# Reshaping a minibinder, variant by variant

The surface this binder covers is mostly helical, with aromatic and aliphatic side chains bordered by polar ones. It belongs to ABC-three component system middle component 6, from Bacillota, and the sequence shown may be a single domain of that protein. All structures and binding effects described here are computed, not measured.

Target: MIINIDREPKYSLYYIGGIILELLNKNHKISIENLYKNVKVMIDENLHIDFLYYSLDWLYILSLIKVNENKVMLC

Starting binder, 89 residues: MHLFKLFLFYAKNLKSPSSKRVRRAVIRVFEDHMESLERIESEEDFERVKKEIYEEADRVAKGLSPEEAEIFYKKVKLGLELFHRMYLN

Each variant is built on and compared with the template, the best design so far. Substitutions are always in the binder, and target residues are marked as such.

## Variant 1

For binding, is the E38H, K75E, L88Y variant an upgrade or a downgrade? A large predicted downgrade, with no reliable docking.

In the template, K75 on helix 4 packs against target I61 and hydrogen-bonds to its backbone and to target S63. Glutamate reverses the charge and cannot donate those bonds. That is a plausible cause, since E38 only grazes the target and L88 has no lasting contact.

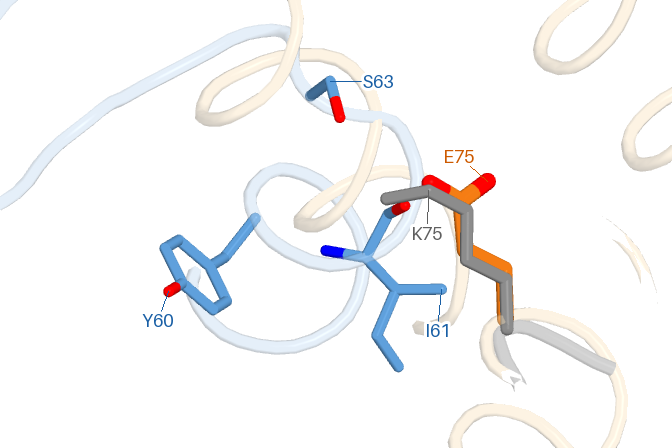
K75E near target Y60, I61 and S63, with the variant laid onto the template's pose; in close-ups, old side chains are gray, new ones orange and target residues blue. In every panel, a dashed line is a polar contact in that particular model; some don't hold up in repeat predictions, and the text doesn't count them.

## Variant 2

Does the M1R, E38N, L78Y, Y87R variant gain or lose affinity? It is predicted to lose affinity.

Y78 rests on target I61 as leucine did, while the other new residues make little contact. The binder shifts, and R85 gains a salt bridge to target D57, but F4, F7 and L14 lose their packing on target Y14, W58 and L64, respectively. No single substitution can be blamed.

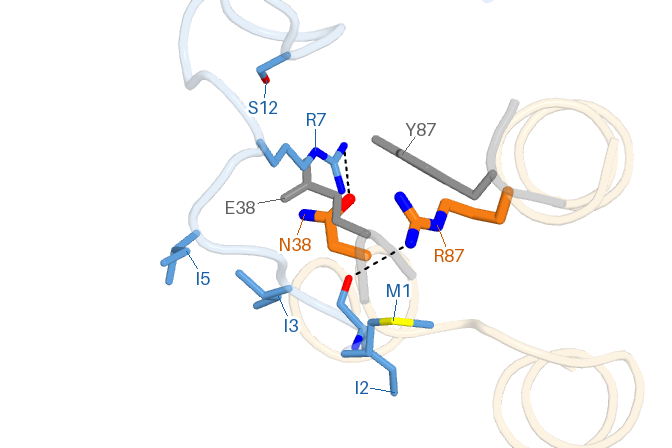
Y87R and E38N, with target I2, R7 and S12 among the residues drawn.

## Variant 3

Good or bad for binding: Y10A, P17G, R39N and M86A? Very good, by prediction, and this variant becomes the template.

Y10A gives up contact with target L21 and N25. On helix 4, M86 touched target L13, F51 and Y54, whereas alanine keeps only Y54. G17 and N39 make little or no contact.

As the pose shifts, E38 meets target S12, and Y87 hydrogen-bonds to the backbone of target Y11 and L13. The smaller residue at 86 may make room for that tyrosine, though it is not tested alone. The F4, F7 and L14 contacts lost in variant 2 disappear here too, so their loss need not be decisive.

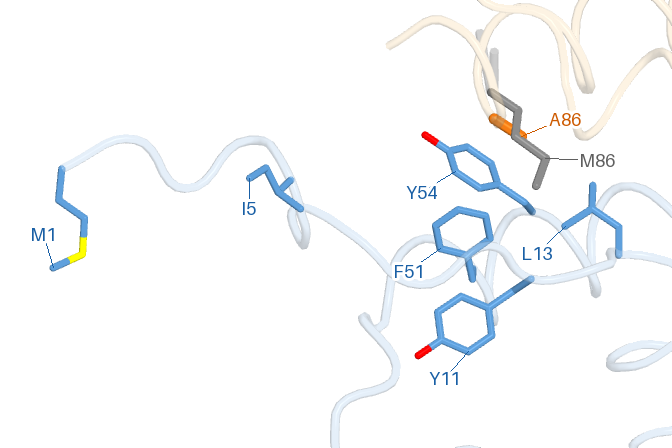
M86A beside target Y11, L13, F51 and Y54.

## Variant 4

Would the R23L, Y87F variant bind less well than the template? Yes, less well, according to the model.

On helix 2, L23 packs on target L62 and L64 just as arginine did. F87 lies against target L13 and F51 but lacks the hydroxyl that bonded to the target backbone. Those missing bonds may explain the loss, although R23L could contribute.

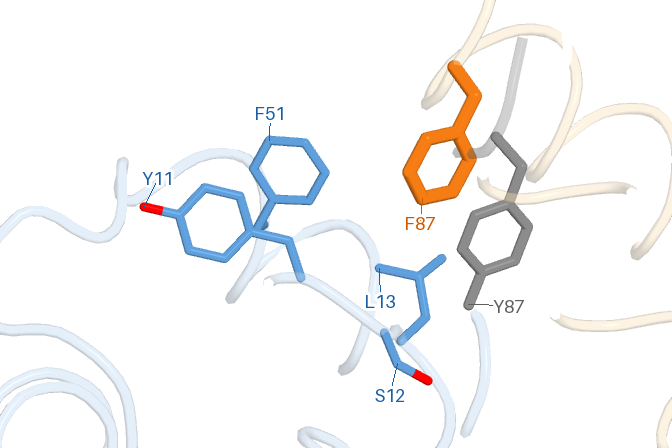
Y87F beside target Y11, S12, L13 and F51.

## Variant 5

What happens to binding with L3W, F30E and K75R? Predicted binding falls sharply, and no convincing complex forms.

F30 on helix 2 packed against target W58, so glutamate would put a charge against an aromatic surface. The other substitutions add bulk where L3 met target I32 and K75 bonded to target I61. Any of them could contribute.

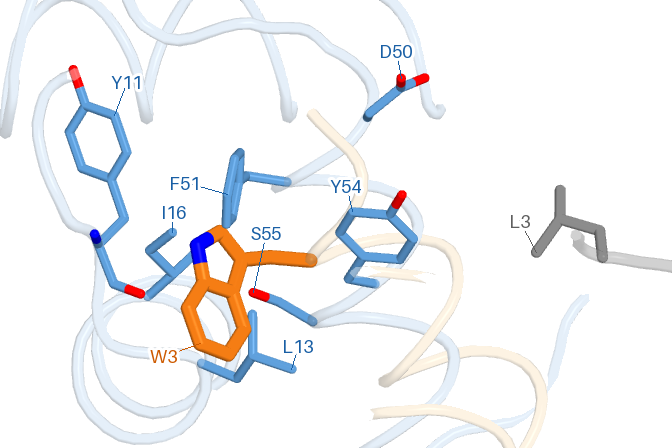
L3W near target Y11, L13, F51 and Y54, with the variant laid onto the template's pose.

## Variant 6

Would F7I, I27R, F30L and N39E be expected to raise or lower binding? Lower it greatly, most likely; the binder's placement becomes uncertain.

F7 and N39 only brush the target in this template. The firmer contacts are on helix 2, where I27 meets target L62 and F30 meets target W58. Introducing a charge and removing a ring probably both disturb this hydrophobic patch.

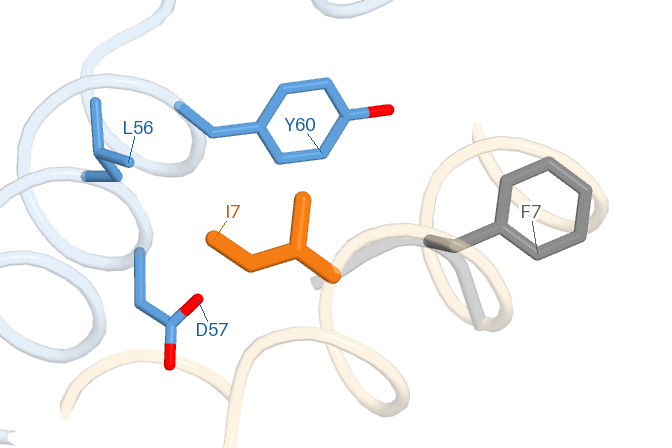
F7I near target L56, D57 and Y60.

## Variant 7

Is the H2D, F30R, R85H variant an upgrade or a downgrade? A steep downgrade in the prediction, which finds no dependable pose.

H2 and R85 made only glancing contacts, leaving F30, against target W58, as the main suspect. Glutamate, leucine and arginine there all accompany large losses. This suggests a need for the aromatic ring, though other substitutions are present each time.

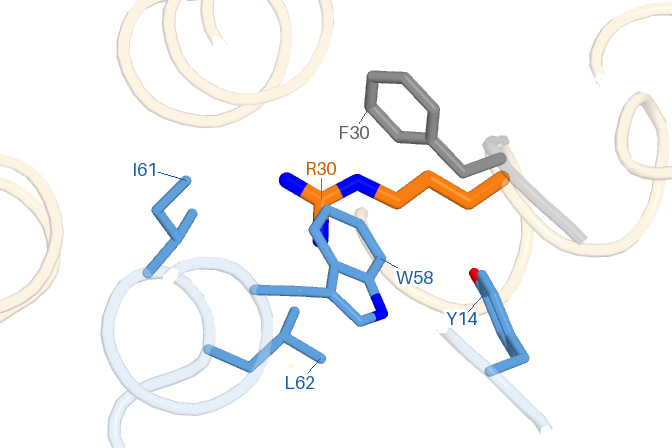
F30R near target Y14, W58, I61 and L62, with the variant laid onto the template's pose.

## Variant 8

Does the F9I, I27T variant gain or lose affinity? It loses a great deal of modelled affinity.

Position 9 has no steady target contact with either residue. Threonine at 27 is shorter and more polar than isoleucine and scarcely reaches target L62, and the binder shifts. Weaker hydrophobic packing is the likely cause, though F9I might affect the binder's own fold.

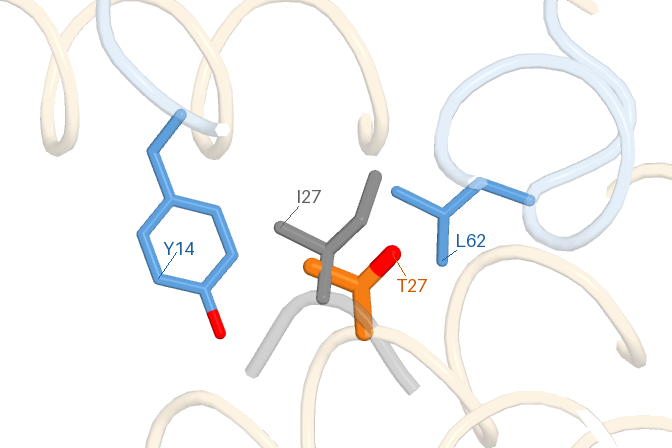
I27T beside target Y14 and L62.

## Variant 9

Good or bad for binding: L3V, L82A and Y87I? Very bad, as computed, with no trustworthy binding arrangement.

L82 on helix 4 sat among target L13, Y54, D57 and W58, a space that alanine is too small to fill. Isoleucine at 87 cannot make tyrosine's hydrogen bonds, and L3V shortens a residue touching target I32. The helix 4 losses seem the more serious.

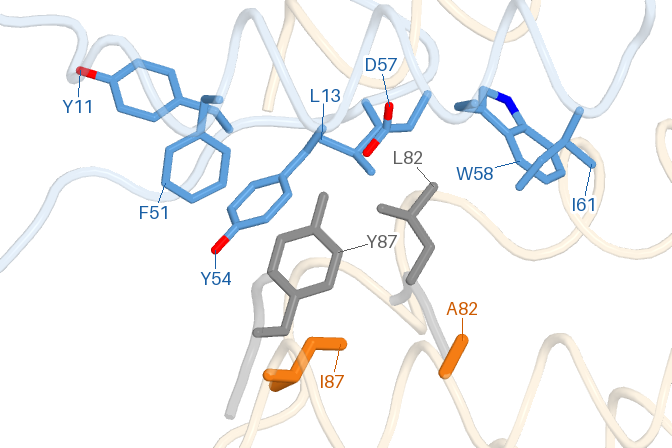
Y87I and L82A near target Y11, L13, Y54 and W58, with the variant laid onto the template's pose.

## Variant 10

Would the L14V, S18G, G79A variant bind less well than the template? No, it is predicted to bind better, and it becomes the new template.

In the loop after helix 1, L14 grazed target S63, whereas V14 packs on target L64. On helix 4, alanine adds a methyl group at 79, turning a faint touch into packing on target W58. Position 18 stays clear of the target.

The pose shifts, bringing F4, F7 and A10 onto target Y14, W58 and L21, respectively. Snugger hydrophobic packing probably explains the gain, but the substitutions share the credit.

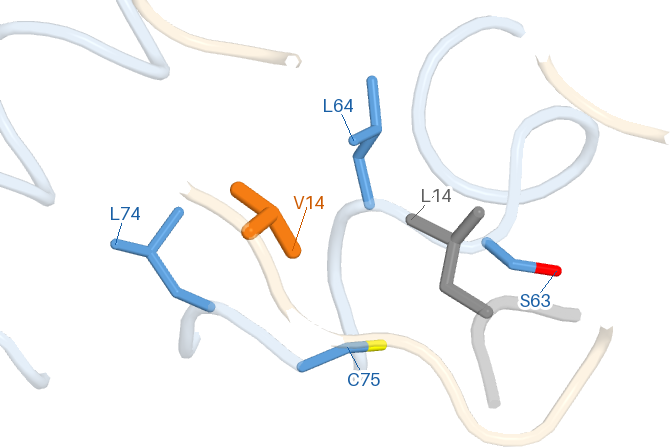
L14V near target S63, L64, L74 and C75, with the old binder laid onto the new pose.

## Variant 11

What happens to binding with N13K, E31G and F83Y? It decreases substantially in the model.

Position 13 remains out of contact, and G31 loses glutamate's light touch on target Y14. Y83 packs on target L13 and W58 as phenylalanine did, but brings a hydroxyl into hydrophobic surroundings. That may drive the accompanying shift, in which F7 leaves target W58 and L59.

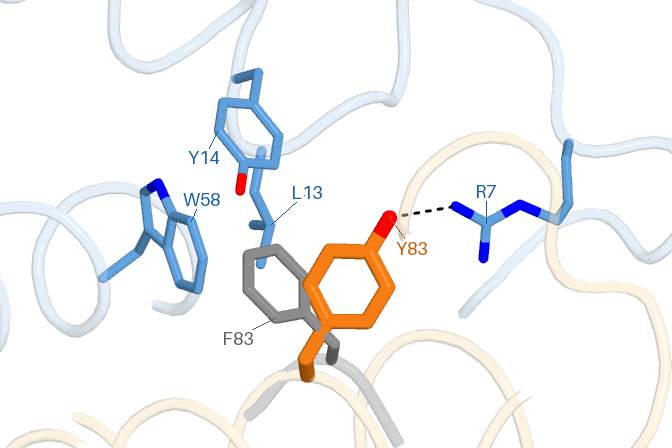
F83Y beside target R7, L13, Y14 and W58.

## Variant 12

Would L3A and E31G be expected to raise or lower binding? Raise it, most likely, and both are carried into the template.

L3 on helix 1 touched target Y15, and the smaller alanine reaches target Y14 as well. That tyrosine now hydrogen-bonds to the binder backbone at G31 and I27 and packs against F30. Trimming side chains seems to let it settle closer. E31G also appears in variant 11, so the loss there probably reflects its companions or their combination.

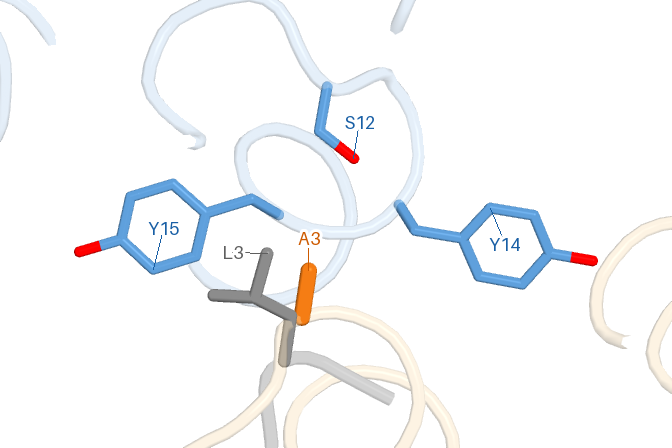
L3A beside target S12, Y14 and Y15.

## Variant 13

Is the R23Q, L82Q variant an upgrade or a downgrade? A major predicted downgrade, without a credible docked structure.

R23 lay across target L62 and L64, while L82 was enclosed by target L13, Y54, D57, W58 and I61. Glutamine at 82 would bury a polar amide in a largely hydrophobic site. Together with variant 9, this suggests that the position needs both bulk and nonpolar character.

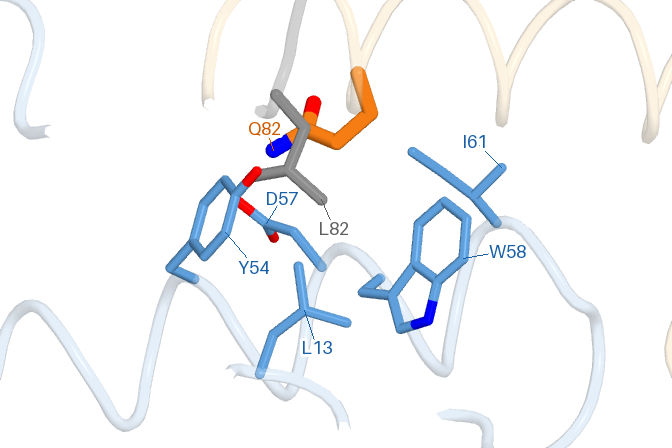
L82Q among target L13, Y54, D57, W58 and I61.

## Variant 14

Does the K15I, A79E, Y87E variant gain or lose affinity? It is expected to lose heavily, and its binding mode is unresolved.

K15 only skimmed target C75. A79E forces a longer, charged side chain toward target W58. Y87E removes both the ring that met target L13 and F51 and the hydroxyl that bonded to the target backbone. Either glutamate could be disruptive.

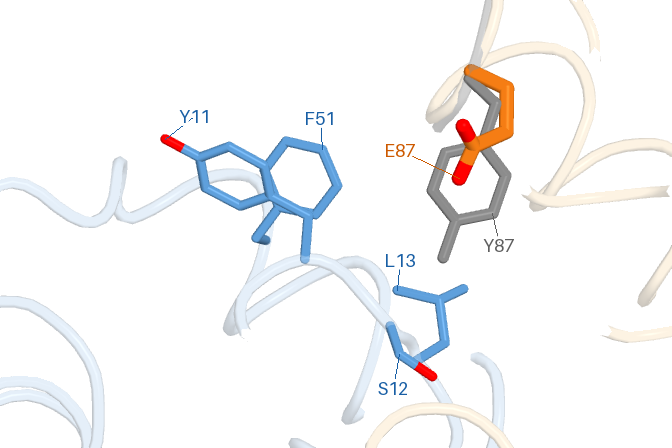
Y87E near target Y11, S12, L13 and F51, with the variant laid onto the template's pose.

## Variant 15

Good or bad for binding: A11V and R23L? Bad, the prediction says.

A11 on helix 1 packed on target L64, yet the larger valine hardly meets it. L23 keeps target L62 but loses L64. In the binder's loop, V14 also leaves target L64, and S16 loses its bond to the backbone of target S63. Branched side chains may fit this edge poorly despite being hydrophobic.

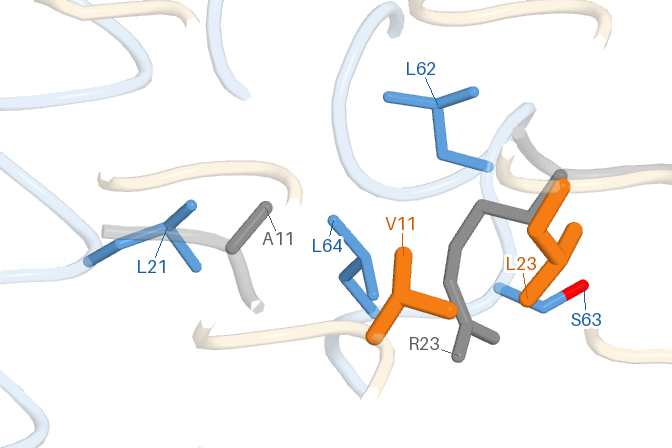
R23L and A11V near target L21, L62, S63 and L64.

## Variant 16

Would the F9Y, A11S, E38Q, Y87S variant bind less well than the template? Yes, it is predicted to bind far less well.

Serine at 87 has a hydroxyl but apparently lacks the reach, and tyrosine's bonds and packing vanish. S11 only grazes target L21 and L64, and the V14 and S16 contacts lost in variant 15 go again. Q38 retains a hydrogen bond to target S12, and Y9 makes no lasting contact, pointing suspicion toward positions 87 and 11.

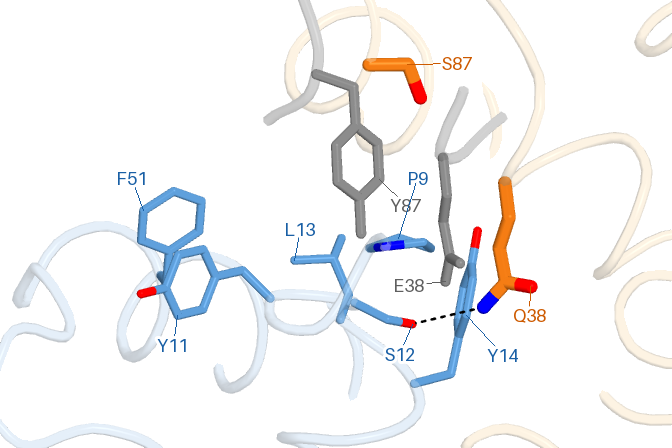
E38Q and Y87S near target Y11, S12, L13 and F51.

## Variant 17

What happens to binding with L6Y, M34Q and A86L? Computed binding drops markedly.

Y6 keeps leucine's packing on target Y15 and G18 and adds hydrogen bonds to target G18, I19 and E22. Q34 touches target Y14 as methionine did, and L86 extends to target L13 and F51. However, Y87 loses its bond to target Y11, and I27 its backbone bond to target Y14. Bulk at 86 may crowd Y87, consistent with variant 3. Added contacts need not mean a better fit.

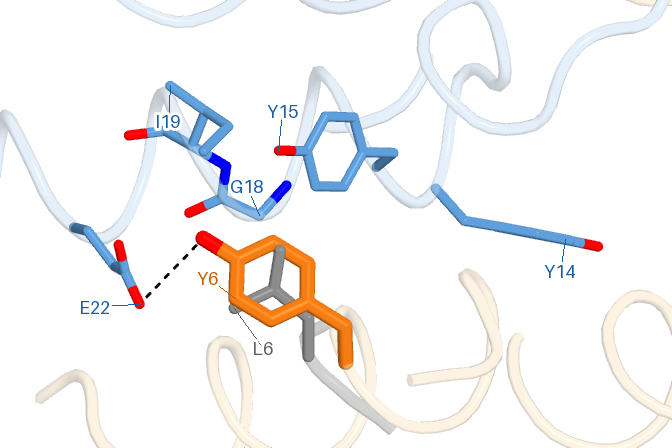
L6Y beside target Y14, Y15, G18, I19 and E22.

## Variant 18

Would I27S, E35H, E38R and R85S be expected to raise or lower binding? Lower it considerably, most likely, with no well-defined complex.

Serine at 27 offers little to pack against target L62. E38R replaces the hydrogen-bond partner of target S12, and R85S removes the salt bridge to target D57. E35 had no steady contact. With several interactions at stake, the cause cannot be narrowed down.

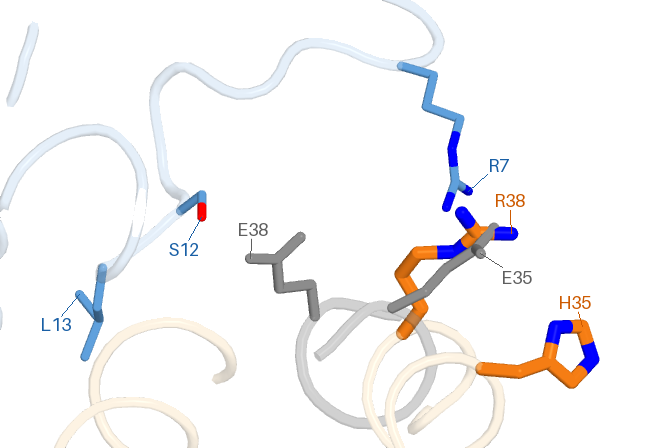
E38R and E35H near target R7, S12 and L13, with the variant laid onto the template's pose.

## What this target wants from a binder

The best design is variant 12, which carries L3A, Y10A, L14V, P17G, S18G, E31G, R39N, G79A and M86A. It is predicted to bind far better than the starting design, through a confidently modelled interface.

Final binder: MHAFKLFLFAAKNVKSGGSKRVRRAVIRVFGDHMESLENIESEEDFERVKKEIYEEADRVAKGLSPEEAEIFYKKVKLALELFHRAYLN

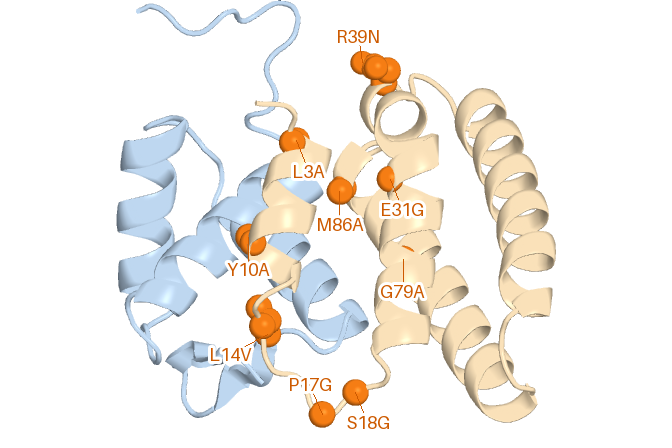
The final complex, with the target pale blue, the binder pale orange and side chains that differ from the start shown as orange spheres.

Because substitutions came in groups, these preferences are inferences. The predictions favor a hydrophobic center over target L13, Y14, W58 and L62, supplied by phenylalanines at binder positions 7, 30 and 83, isoleucine at 27 and leucine at 82.

Around it, they favor small residues: alanine at 3, 10, 11, 79 and 86, glycine at 31 beside target Y14, and valine at 14 against target L64. At the rim, they favor Y87 bonding to the target backbone, K75 reaching target I61 and S63, and R23 lying across target L62 and L64. E38 and R85 add polar links to target S12 and D57.

The predictions argue against polar or charged side chains in the center, shrinking I27 or L82, replacing Y87, and adding bulk at 11 or 86.